Sequential Edits to a Nanobody Against an SH3b Domain-Containing Protein from Flavonifractor

The target is an SH3b domain-containing protein from Flavonifractor, and the binder is a nanobody; residues are numbered sequentially along each chain.

Target sequence: MENHAAGVVTNCLRAALYQEPRANSKVLTVITALTRVSVNIDESTDAFYKVSTSNGTQGYCMKKFIAVRR

Starting nanobody: QVQLQESGGGLVQAGGSLRLSCAASGNISSLDNVGWYRQAPGKERELVASIFRDGYIYYADSVKGRFTISRDNAKNTVYLQMNSLKPEDTAVYYCAAPPRYRPGIDVGRGGDYDYWGQGTQVTVSS

The predicted pose of the binder on its target:
Amino acid sequence: MENHAAGVVTNCLRAALYQEPRANSKVLTVITALTRVSVNIDESTDAFYKVSTSNGTQGYCMKKFIAVRR
Amino acid sequence: QVQLQESGGGLVQAGGSLRLSCAASGNISSLDNVGWYRQAPGKERELVASIFRDGYIYYADSVKGRFTISRDNAKNTVYLQMNSLKPEDTAVYYCAAPPRYRPGIDVGRGGDYDYWGQGTQVTVSS
């Protein structure tokens, strides 16, 4: 059962979405400030949220760049 | 308003080089980013490279180390220098920029951008 929350890119001009939850993994795309994302809480790690964009890209983004609404 | 026009495409042998230009009718430095996209027959359009107003650059993995995006604000032009060309680089190349009022941009999916050039054909023969 997946636990999803709404999120938005914040505290930066842009953020990378990574293939794996680590900064040296492949960058799948770049999303800019105020991009809305869906956050999969259960698949997120200590430092990275697992996110999906409205365009269907899924990847990991550093938590410090995502504001999550509960 | 901004109008974009590509030039510099052509036929080139594998291993060769081409330089594409994206000339803008408006102030190109006012755009949040300008991206090069390409579409091969039967394939979806894909991002090649993007350059942001502050100079940040993103490249697709398939072109890293071979392609260089740059901007000349005095000439109102964005360039794509393409080196070590391969037959799989054959496509129509487009430059594009996002709509001015849309918050939040995913550069990898540039299909909702408002400003597109007409495209320039790049053909790489083996």
């Amino acid at each position: 059962m997946e636990n999803h929350a709404a999120g938005v890119v914040t505290n930066c001009l842009r953020a990378a979405l990574y293939q794996e939850p680590r900064a040296n993994s492949k960058v799948l795309t770049v999303i800019t400030a105020l991009t809305r994302v869906s956050v999969n809480i259960d698949e997120s790690t200590d430092a990275f949220y697992k996110v999906s964009t409205s365009n269907g890209t899924q990847g990991y983004c550093m938590k410090k760049f995502i504001a999550v609404r509960r | 308003q901004v109008q974009l026009q590509e030039s510099g495409g052509g036929l080139v042998q594998a291993g060769g080089s081409l330089r594409l230009s994206c000339a803008a009718s408006g102030n190109i430095s006012s755009l949040d980013n300008v991206g090069w996209y390409r579409q091969a027959p039967g394939k979806e359009r894909e991002l090649v490279a993007s350059i942001f107003r502050d100079g940040y650059i993103y490249y697709a993995d398939s072109v890293k180390g071979r392609f260089t995006i740059s901007r000349d604000n005095a000439k109102n032009t964005v360039y794509l220098q393409m080196n070590s060309l391969k037959p799989e680089d054959t496509a129509v190349y487009y430059c594009a920029a996002p709509p001015r009022y849309r918050p939040g941009i995913d550069v990898g999916r540039g299909g909702d951008y408002d400003y597109w050039g007409q495209g320039t054909q790049v053909t790489v023969s083996s």

Everything below, structures and outcomes alike, is a computed prediction; none of it was measured in an assay.

The first round makes two edits in CDR3 of the starting nanobody, Gly104Thr and Val107Trp. The takeaway for the pair is that predicted binding deteriorates, so the start remains the current lead. Neither the start nor the variant is placed on the target with any confidence, so no contact can be cited. Both edits add bulk, Trp far more than Thr, and a tight fit might suffer from either; the round cannot say which matters.

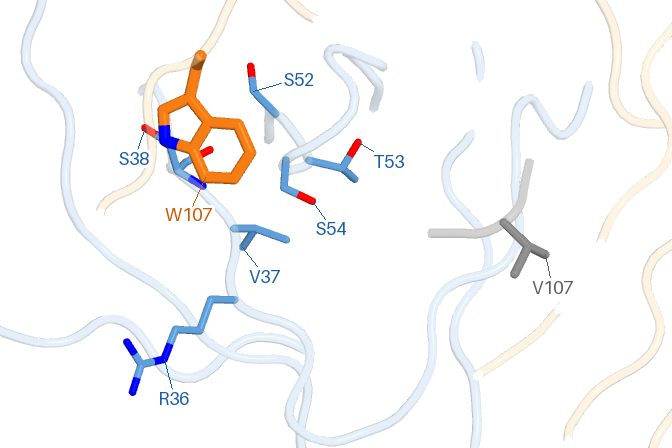
Val107Trp in close-up, with the old side chain gray, the new one orange and target residues blue, among them Arg36, Val37 and Thr53; the old binder is laid onto the new pose. Dashes in these pictures mark polar contacts in a single prediction; the description keeps to bonds found in a majority of the models.

The second round tests Asp106Tyr, also in CDR3. Seemingly, the variant's predicted affinity for the target is lower than that of the current lead, which stays in place. The modelled position is again too uncertain to supply contacts. What is certain is the chemistry: a small, negatively charged side chain gives way to a large, neutral aromatic one, and the loss of charge or the added size may be what hurts.

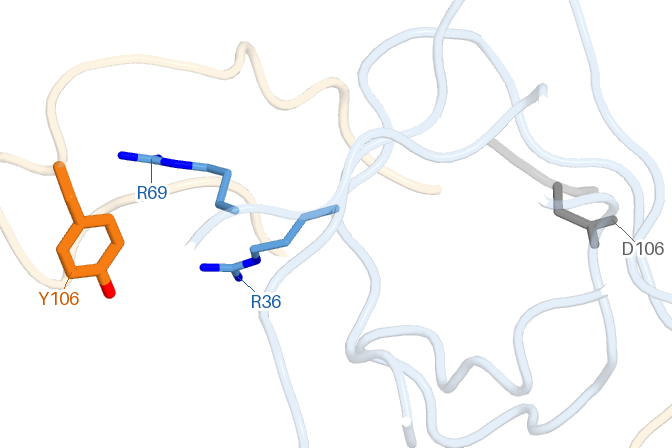
Asp106Tyr, with target residues Arg36 and Arg69 drawn and the old binder laid onto the new pose.

The third round pairs Phe52Trp in CDR2 with Ile105Gly in CDR3. Together they are predicted to leave the binder's hold on the target looser than the current lead's, and they are not kept. No trustworthy contacts exist before or after. Ile105Gly strips away a whole greasy side chain, while Phe52Trp enlarges an aromatic one. The first change looks the more drastic, but the pair does not separate them.

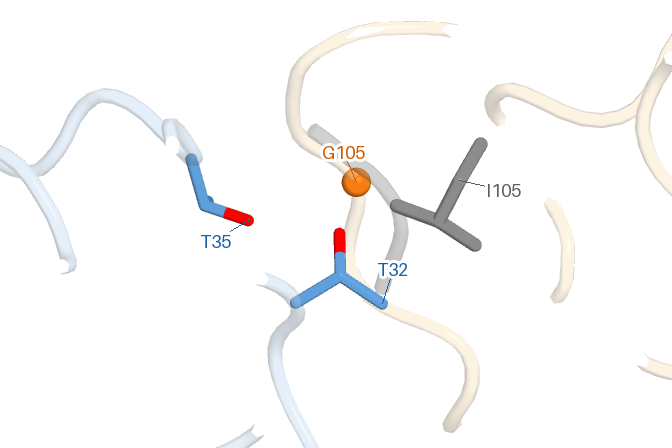
Ile105Gly, with target residues Thr32 and Thr35 drawn.

The fourth round returns to the same CDR3 position with a milder edit, Ile105Val. Relative to the current lead, it probably binds about the same, and the lead is left unchanged. The pose remains unsettled, so the explanation rests on the side chains alone: Val is only slightly smaller than Ile and just as greasy, which plausibly makes the two interchangeable here.

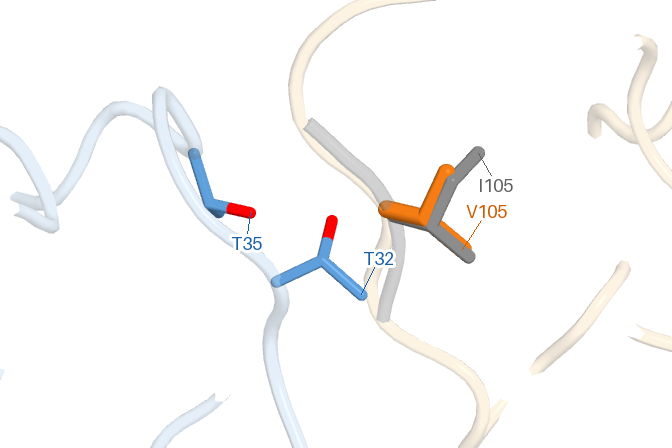
Ile105Val, with target residues Thr32 and Thr35 drawn.

The fifth round takes Phe52 in CDR2 alone, as Phe52Met. The variant's predicted binding underperforms the current lead's, and Phe52 is retained. There is still no dependable view of what this residue touches. Met is greasy and of fair size, but it is flexible and has no aromatic ring, so the result hints that the ring itself is useful.

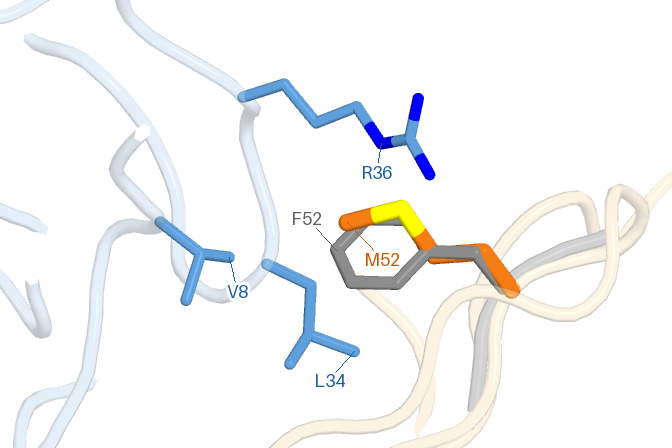
Phe52Met, with target residues Val8, Leu34 and Arg36 drawn and the old binder laid onto the new pose.

The sixth round makes Arg109Ala in CDR3. The takeaway is that predicted binding deteriorates, and the current lead stands. Contacts are once more unavailable on either side of the edit. Ala removes both the length and the positive charge of Arg, and one or both probably contribute something at this position.

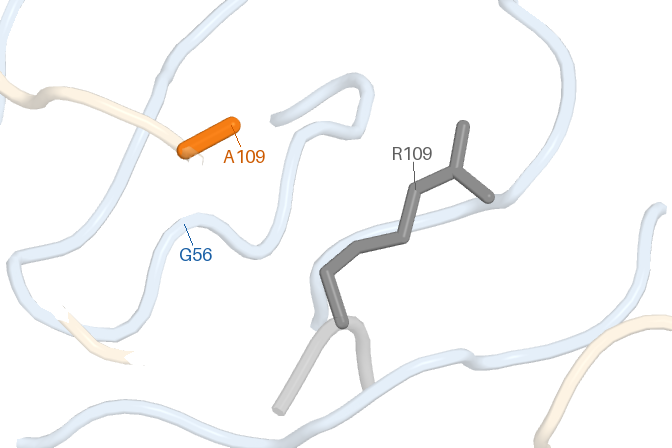
Arg109Ala, with target residue Gly56 drawn and the old binder laid onto the new pose.

The seventh round edits the neighbouring CDR3 residue, Gly108Asn. Seemingly, the variant's predicted affinity is far higher than that of the current lead, and it becomes the new lead. The model now places the binder with confidence. The Asn108 side chain hydrogen-bonds to the backbone of target Leu28, and the residue also hydrogen-bonds to target Thr29 and lies against it, while its backbone hydrogen-bonds to target Asn55. Gly has no side chain to offer, so the gain likely comes from the new polar group.

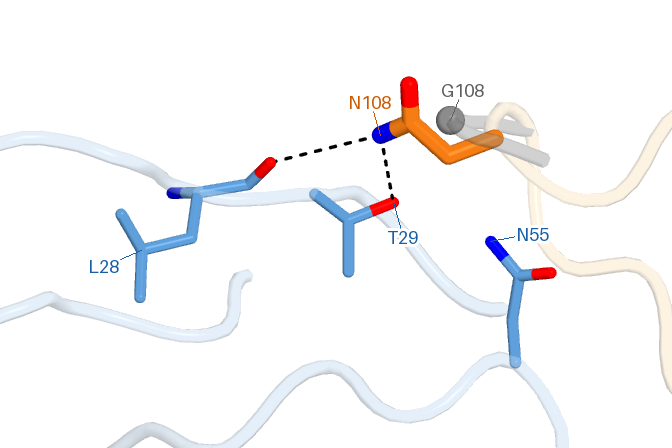
Gly108Asn, with target residues Leu28, Thr29 and Asn55 drawn.

The eighth round, now built on Asn108, makes Asp106Pro. It is predicted to leave the hold on the target far looser than the current lead's, and it is dropped. In the lead, Asp106 hydrogen-bonds to target Thr29 and rests against target Ile31; with Pro, the confident placement is gone. Pro lacks the charged, hydrogen-bonding side chain of Asp, as Tyr lacked its charge, which may be why neither replacement serves.

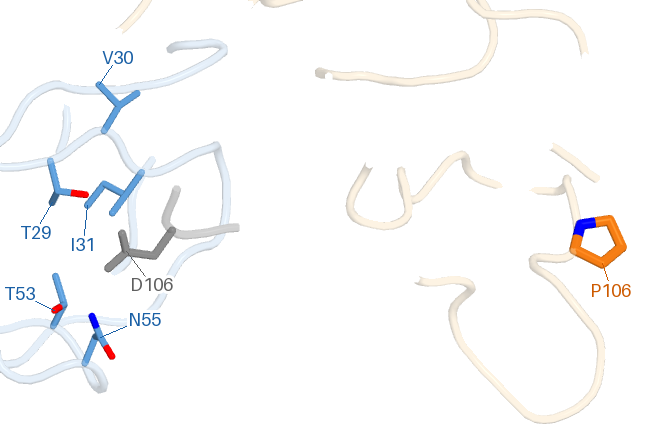
Asp106Pro, laid onto the earlier design's pose, with target residues Thr29, Val30, Ile31, Thr53 and Asn55 drawn.

The ninth round joins Asn108Gly, which undoes the seventh round's edit, with Asp112Asn farther along CDR3. Relative to the current lead, the pair probably binds far worse, and the lead holds its place. Asn108 loses its bonds to target Leu28, Thr29 and Asn55 as the pose becomes unreliable. Asp112 has no lasting contact with the target to lose. The loss of the Asn side chain fits the earlier gain, though the share due to Asp112Asn is open.

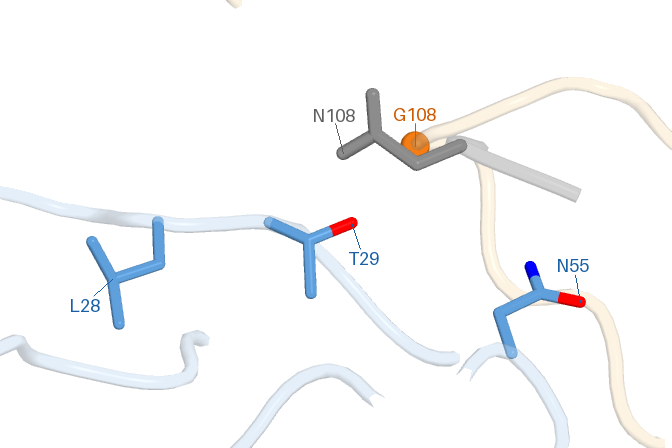
Asn108Gly, with target residues Leu28, Thr29 and Asn55 drawn.

The tenth round makes Pro99Val, near the start of CDR3. The variant's predicted binding outperforms the current lead's, and the edit is carried forward. Neither Pro99 nor Val99 keeps a stable contact with the target. Elsewhere, Phe52 gains contact with target Thr32 and Tyr58 with target Thr29, while Tyr58 loses a hydrogen bond to the backbone of target Val27 and the backbone of Gly104 loses one to target Thr32. This mixed exchange does not explain the improvement.

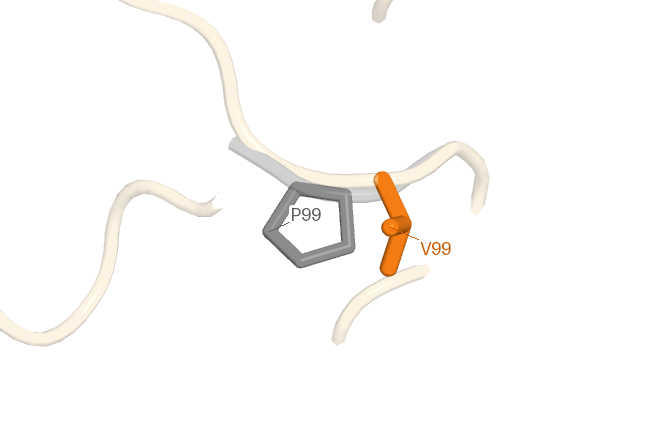
Pro99Val, with no target residue close enough to be drawn.

The eleventh round combines Tyr58Phe in CDR2 with Gly110Pro in CDR3. The takeaway is that predicted binding improves, and both edits enter the new lead. Tyr58 lies against target Val27, Thr29 and Val30 and hydrogen-bonds to the backbone of target Leu28; Phe58 keeps the first three contacts and gives up the bond. Position 110 has no steady contact either way. Evidently the lost bond is affordable in this pairing, but which edit brings the gain is unknown.

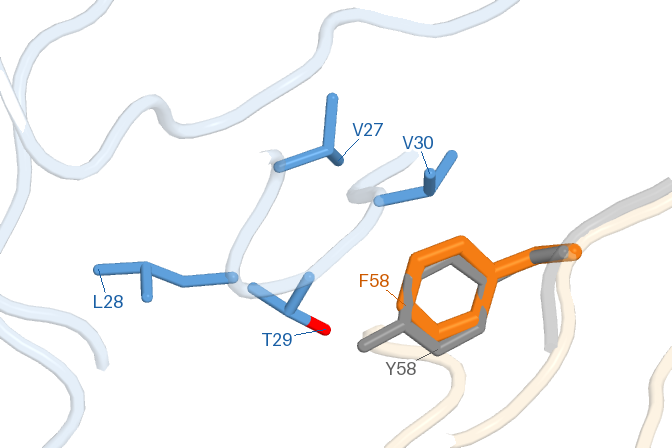
Tyr58Phe, with target residues Val27, Leu28, Thr29 and Val30 drawn.

The twelfth round makes Asn108Leu. Seemingly, the variant's predicted affinity is lower than that of the current lead, and Asn108 stays. Leu108 still touches target Thr29, but every hydrogen bond made by Asn108, to target Leu28, Thr29 and Asn55, disappears. Phe58 picks up target Leu28 while Phe52 loses target Thr32. Leu is similar in size to Asn but cannot hydrogen-bond through its side chain, so polarity appears to be what counts here.

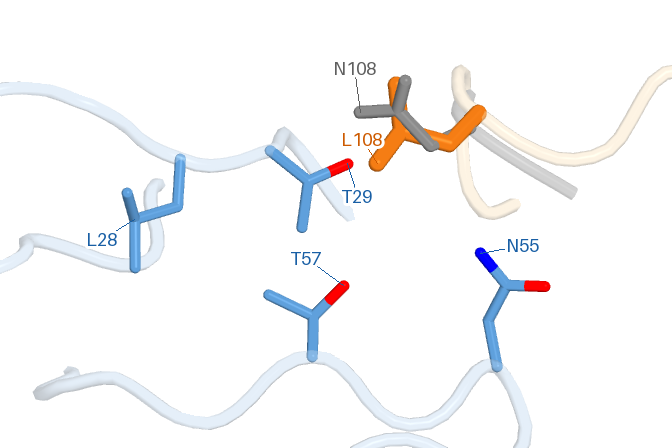
Asn108Leu, with target residues Leu28, Thr29, Asn55 and Thr57 drawn.

The thirteenth round tests Asp112Asn by itself. It is predicted to leave the hold on the target far looser than the current lead's, and it is rejected. Residue 112 has no steady target contact before or after, yet two neighbours let go of target Asn55: Asn108 loses its backbone hydrogen bond and Arg109 its contact. The edit removes a negative charge at almost constant size, so the charge may matter indirectly, but the contacts do not show how.

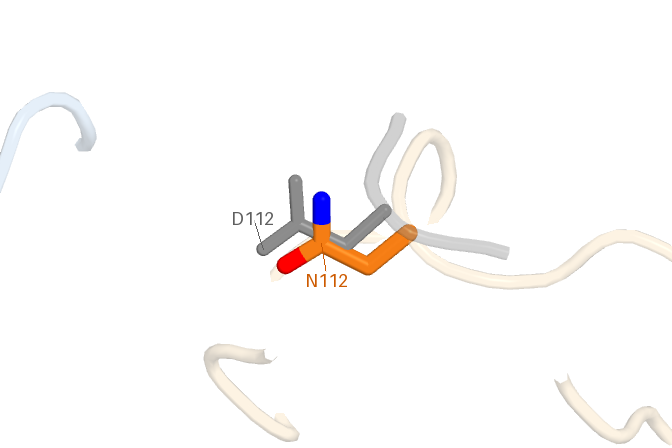
Asp112Asn, with no target residue close enough to be drawn.

The fourteenth round pairs Gly104His with Arg109Asn, both in CDR3. Relative to the current lead, the variant probably binds far worse, and neither edit is kept. Gly104 shares a backbone-to-backbone hydrogen bond with target Ala33; His104 instead lies against target Leu34 and Thr35. Nearby, Pro103 loses target Leu34, and Ile105 loses its contact with target Thr32 and a backbone bond to target Thr35. Asn109 still touches target Asn55, as Arg109 did. The bulk of His is a likely culprit, though not an isolated one.

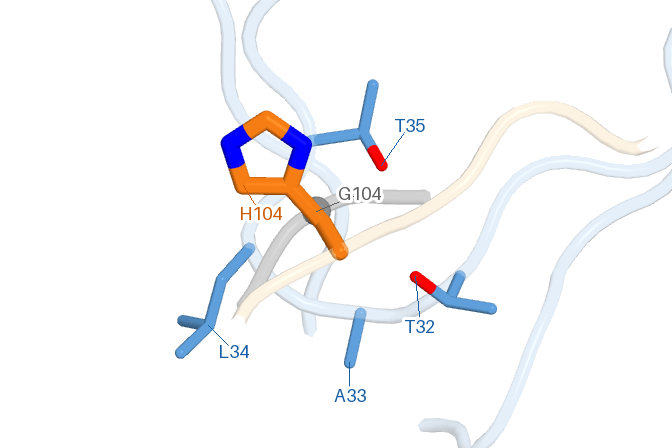
Gly104His, with target residues Thr32, Ala33, Leu34 and Thr35 drawn.

The fifteenth round makes two CDR2 edits, Phe52Val and Asp54Glu. The variant's predicted binding falls far short of the current lead's, which is retained. Phe52 sits against target Arg14, Val30 and Thr32, and Asp54 forms a salt bridge with target Arg14; the variant has no reliable placement. Val offers less surface than Phe and no ring, whereas Glu keeps the charge on a longer side chain. The damage cannot be divided between them.

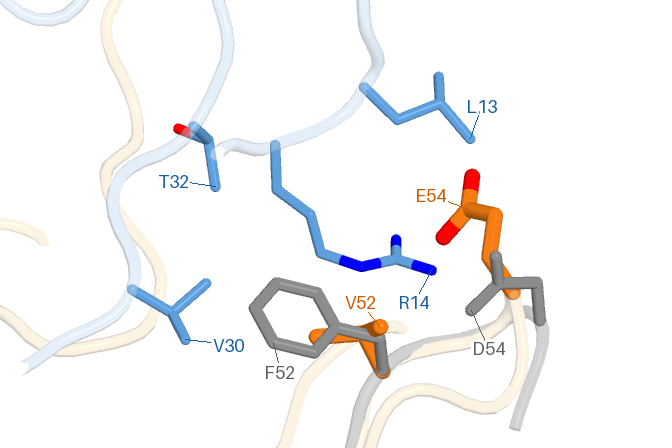
Phe52Val and Asp54Glu, laid onto the earlier design's pose, with target residues Leu13, Arg14, Val30 and Thr32 drawn.

The sixteenth round makes Ile105Ser. The takeaway is that predicted binding deteriorates greatly, and Ile105 remains. Ser105 keeps the backbone hydrogen bonds to target Thr32 and Thr35 and adds one to Thr32, but the greasy contact with Thr32 is lost. Phe52 also leaves target Val30 and Thr32, and Asn108 no longer rests against Thr29. New contacts from Phe58 to target Leu28 and from Tyr101 to target Leu13 do not compensate. A small polar side chain seems a poor stand-in for a greasy one.

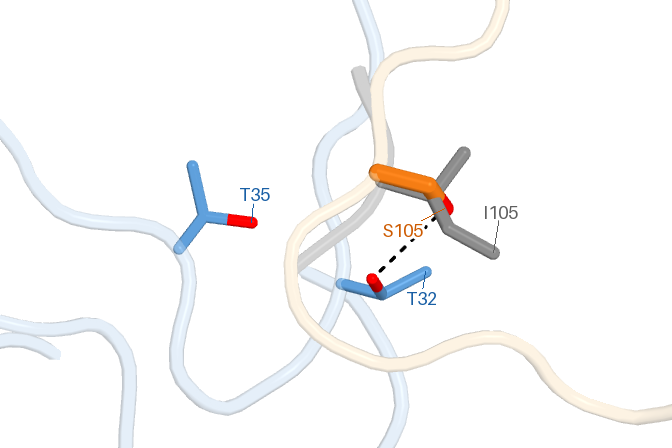
Ile105Ser, with target residues Thr32 and Thr35 drawn.

The best design overall is therefore the lead from the eleventh round, which carries Tyr58Phe, Pro99Val, Gly108Asn and Gly110Pro and is predicted to bind far better than the start.

Final nanobody: QVQLQESGGGLVQAGGSLRLSCAASGNISSLDNVGWYRQAPGKERELVASIFRDGYIFYADSVKGRFTISRDNAKNTVYLQMNSLKPEDTAVYYCAAPVRYRPGIDVNRPGDYDYWGQGTQVTVSS

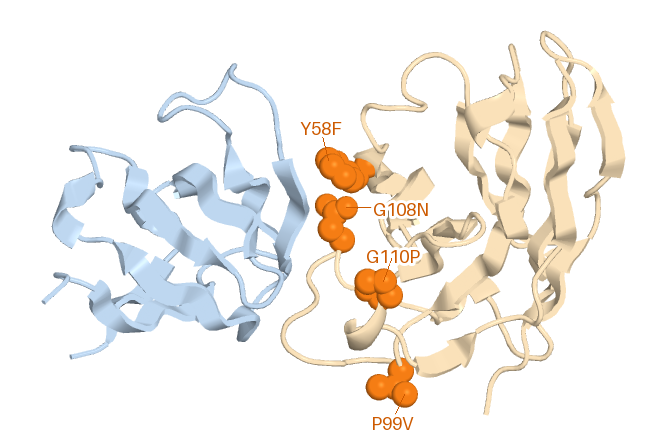
The whole final complex, with the target pale blue, the binder pale orange and the side chains that differ from the start shown as orange spheres.

Taken together, the predictions favor a binder that lays CDR3 along the target's stretch from Leu28 to Thr35 while CDR2 covers Arg14, Val27 and Val30. Position 108 wants a polar side chain that can hydrogen-bond: Asn is favored over both Gly and Leu. Position 105 wants a greasy, branched one, with Ile and Val about equal and Ser much worse. Position 106 favors Asp over Tyr or Pro. In CDR2, position 52 favors Phe; Met alone is worse, and Trp and Val fail only in company with other edits. Asp54 and Asp61 supply negative charge to target Arg14 and Lys26, though Asp61 is never varied and Asp54 only alongside Phe52. Phe suits position 58, with its separate effect unproven. Gly104 is best left small, a lesson softened by its always being edited with a partner, and Arg109 is better than Ala. Asp112 should be kept even though it touches nothing steadily, and Pro99Val helps for reasons the contacts do not reveal. What to avoid, then, is trading away the polar group at 108, the greasy one at 105 or the acids at 106 and 112.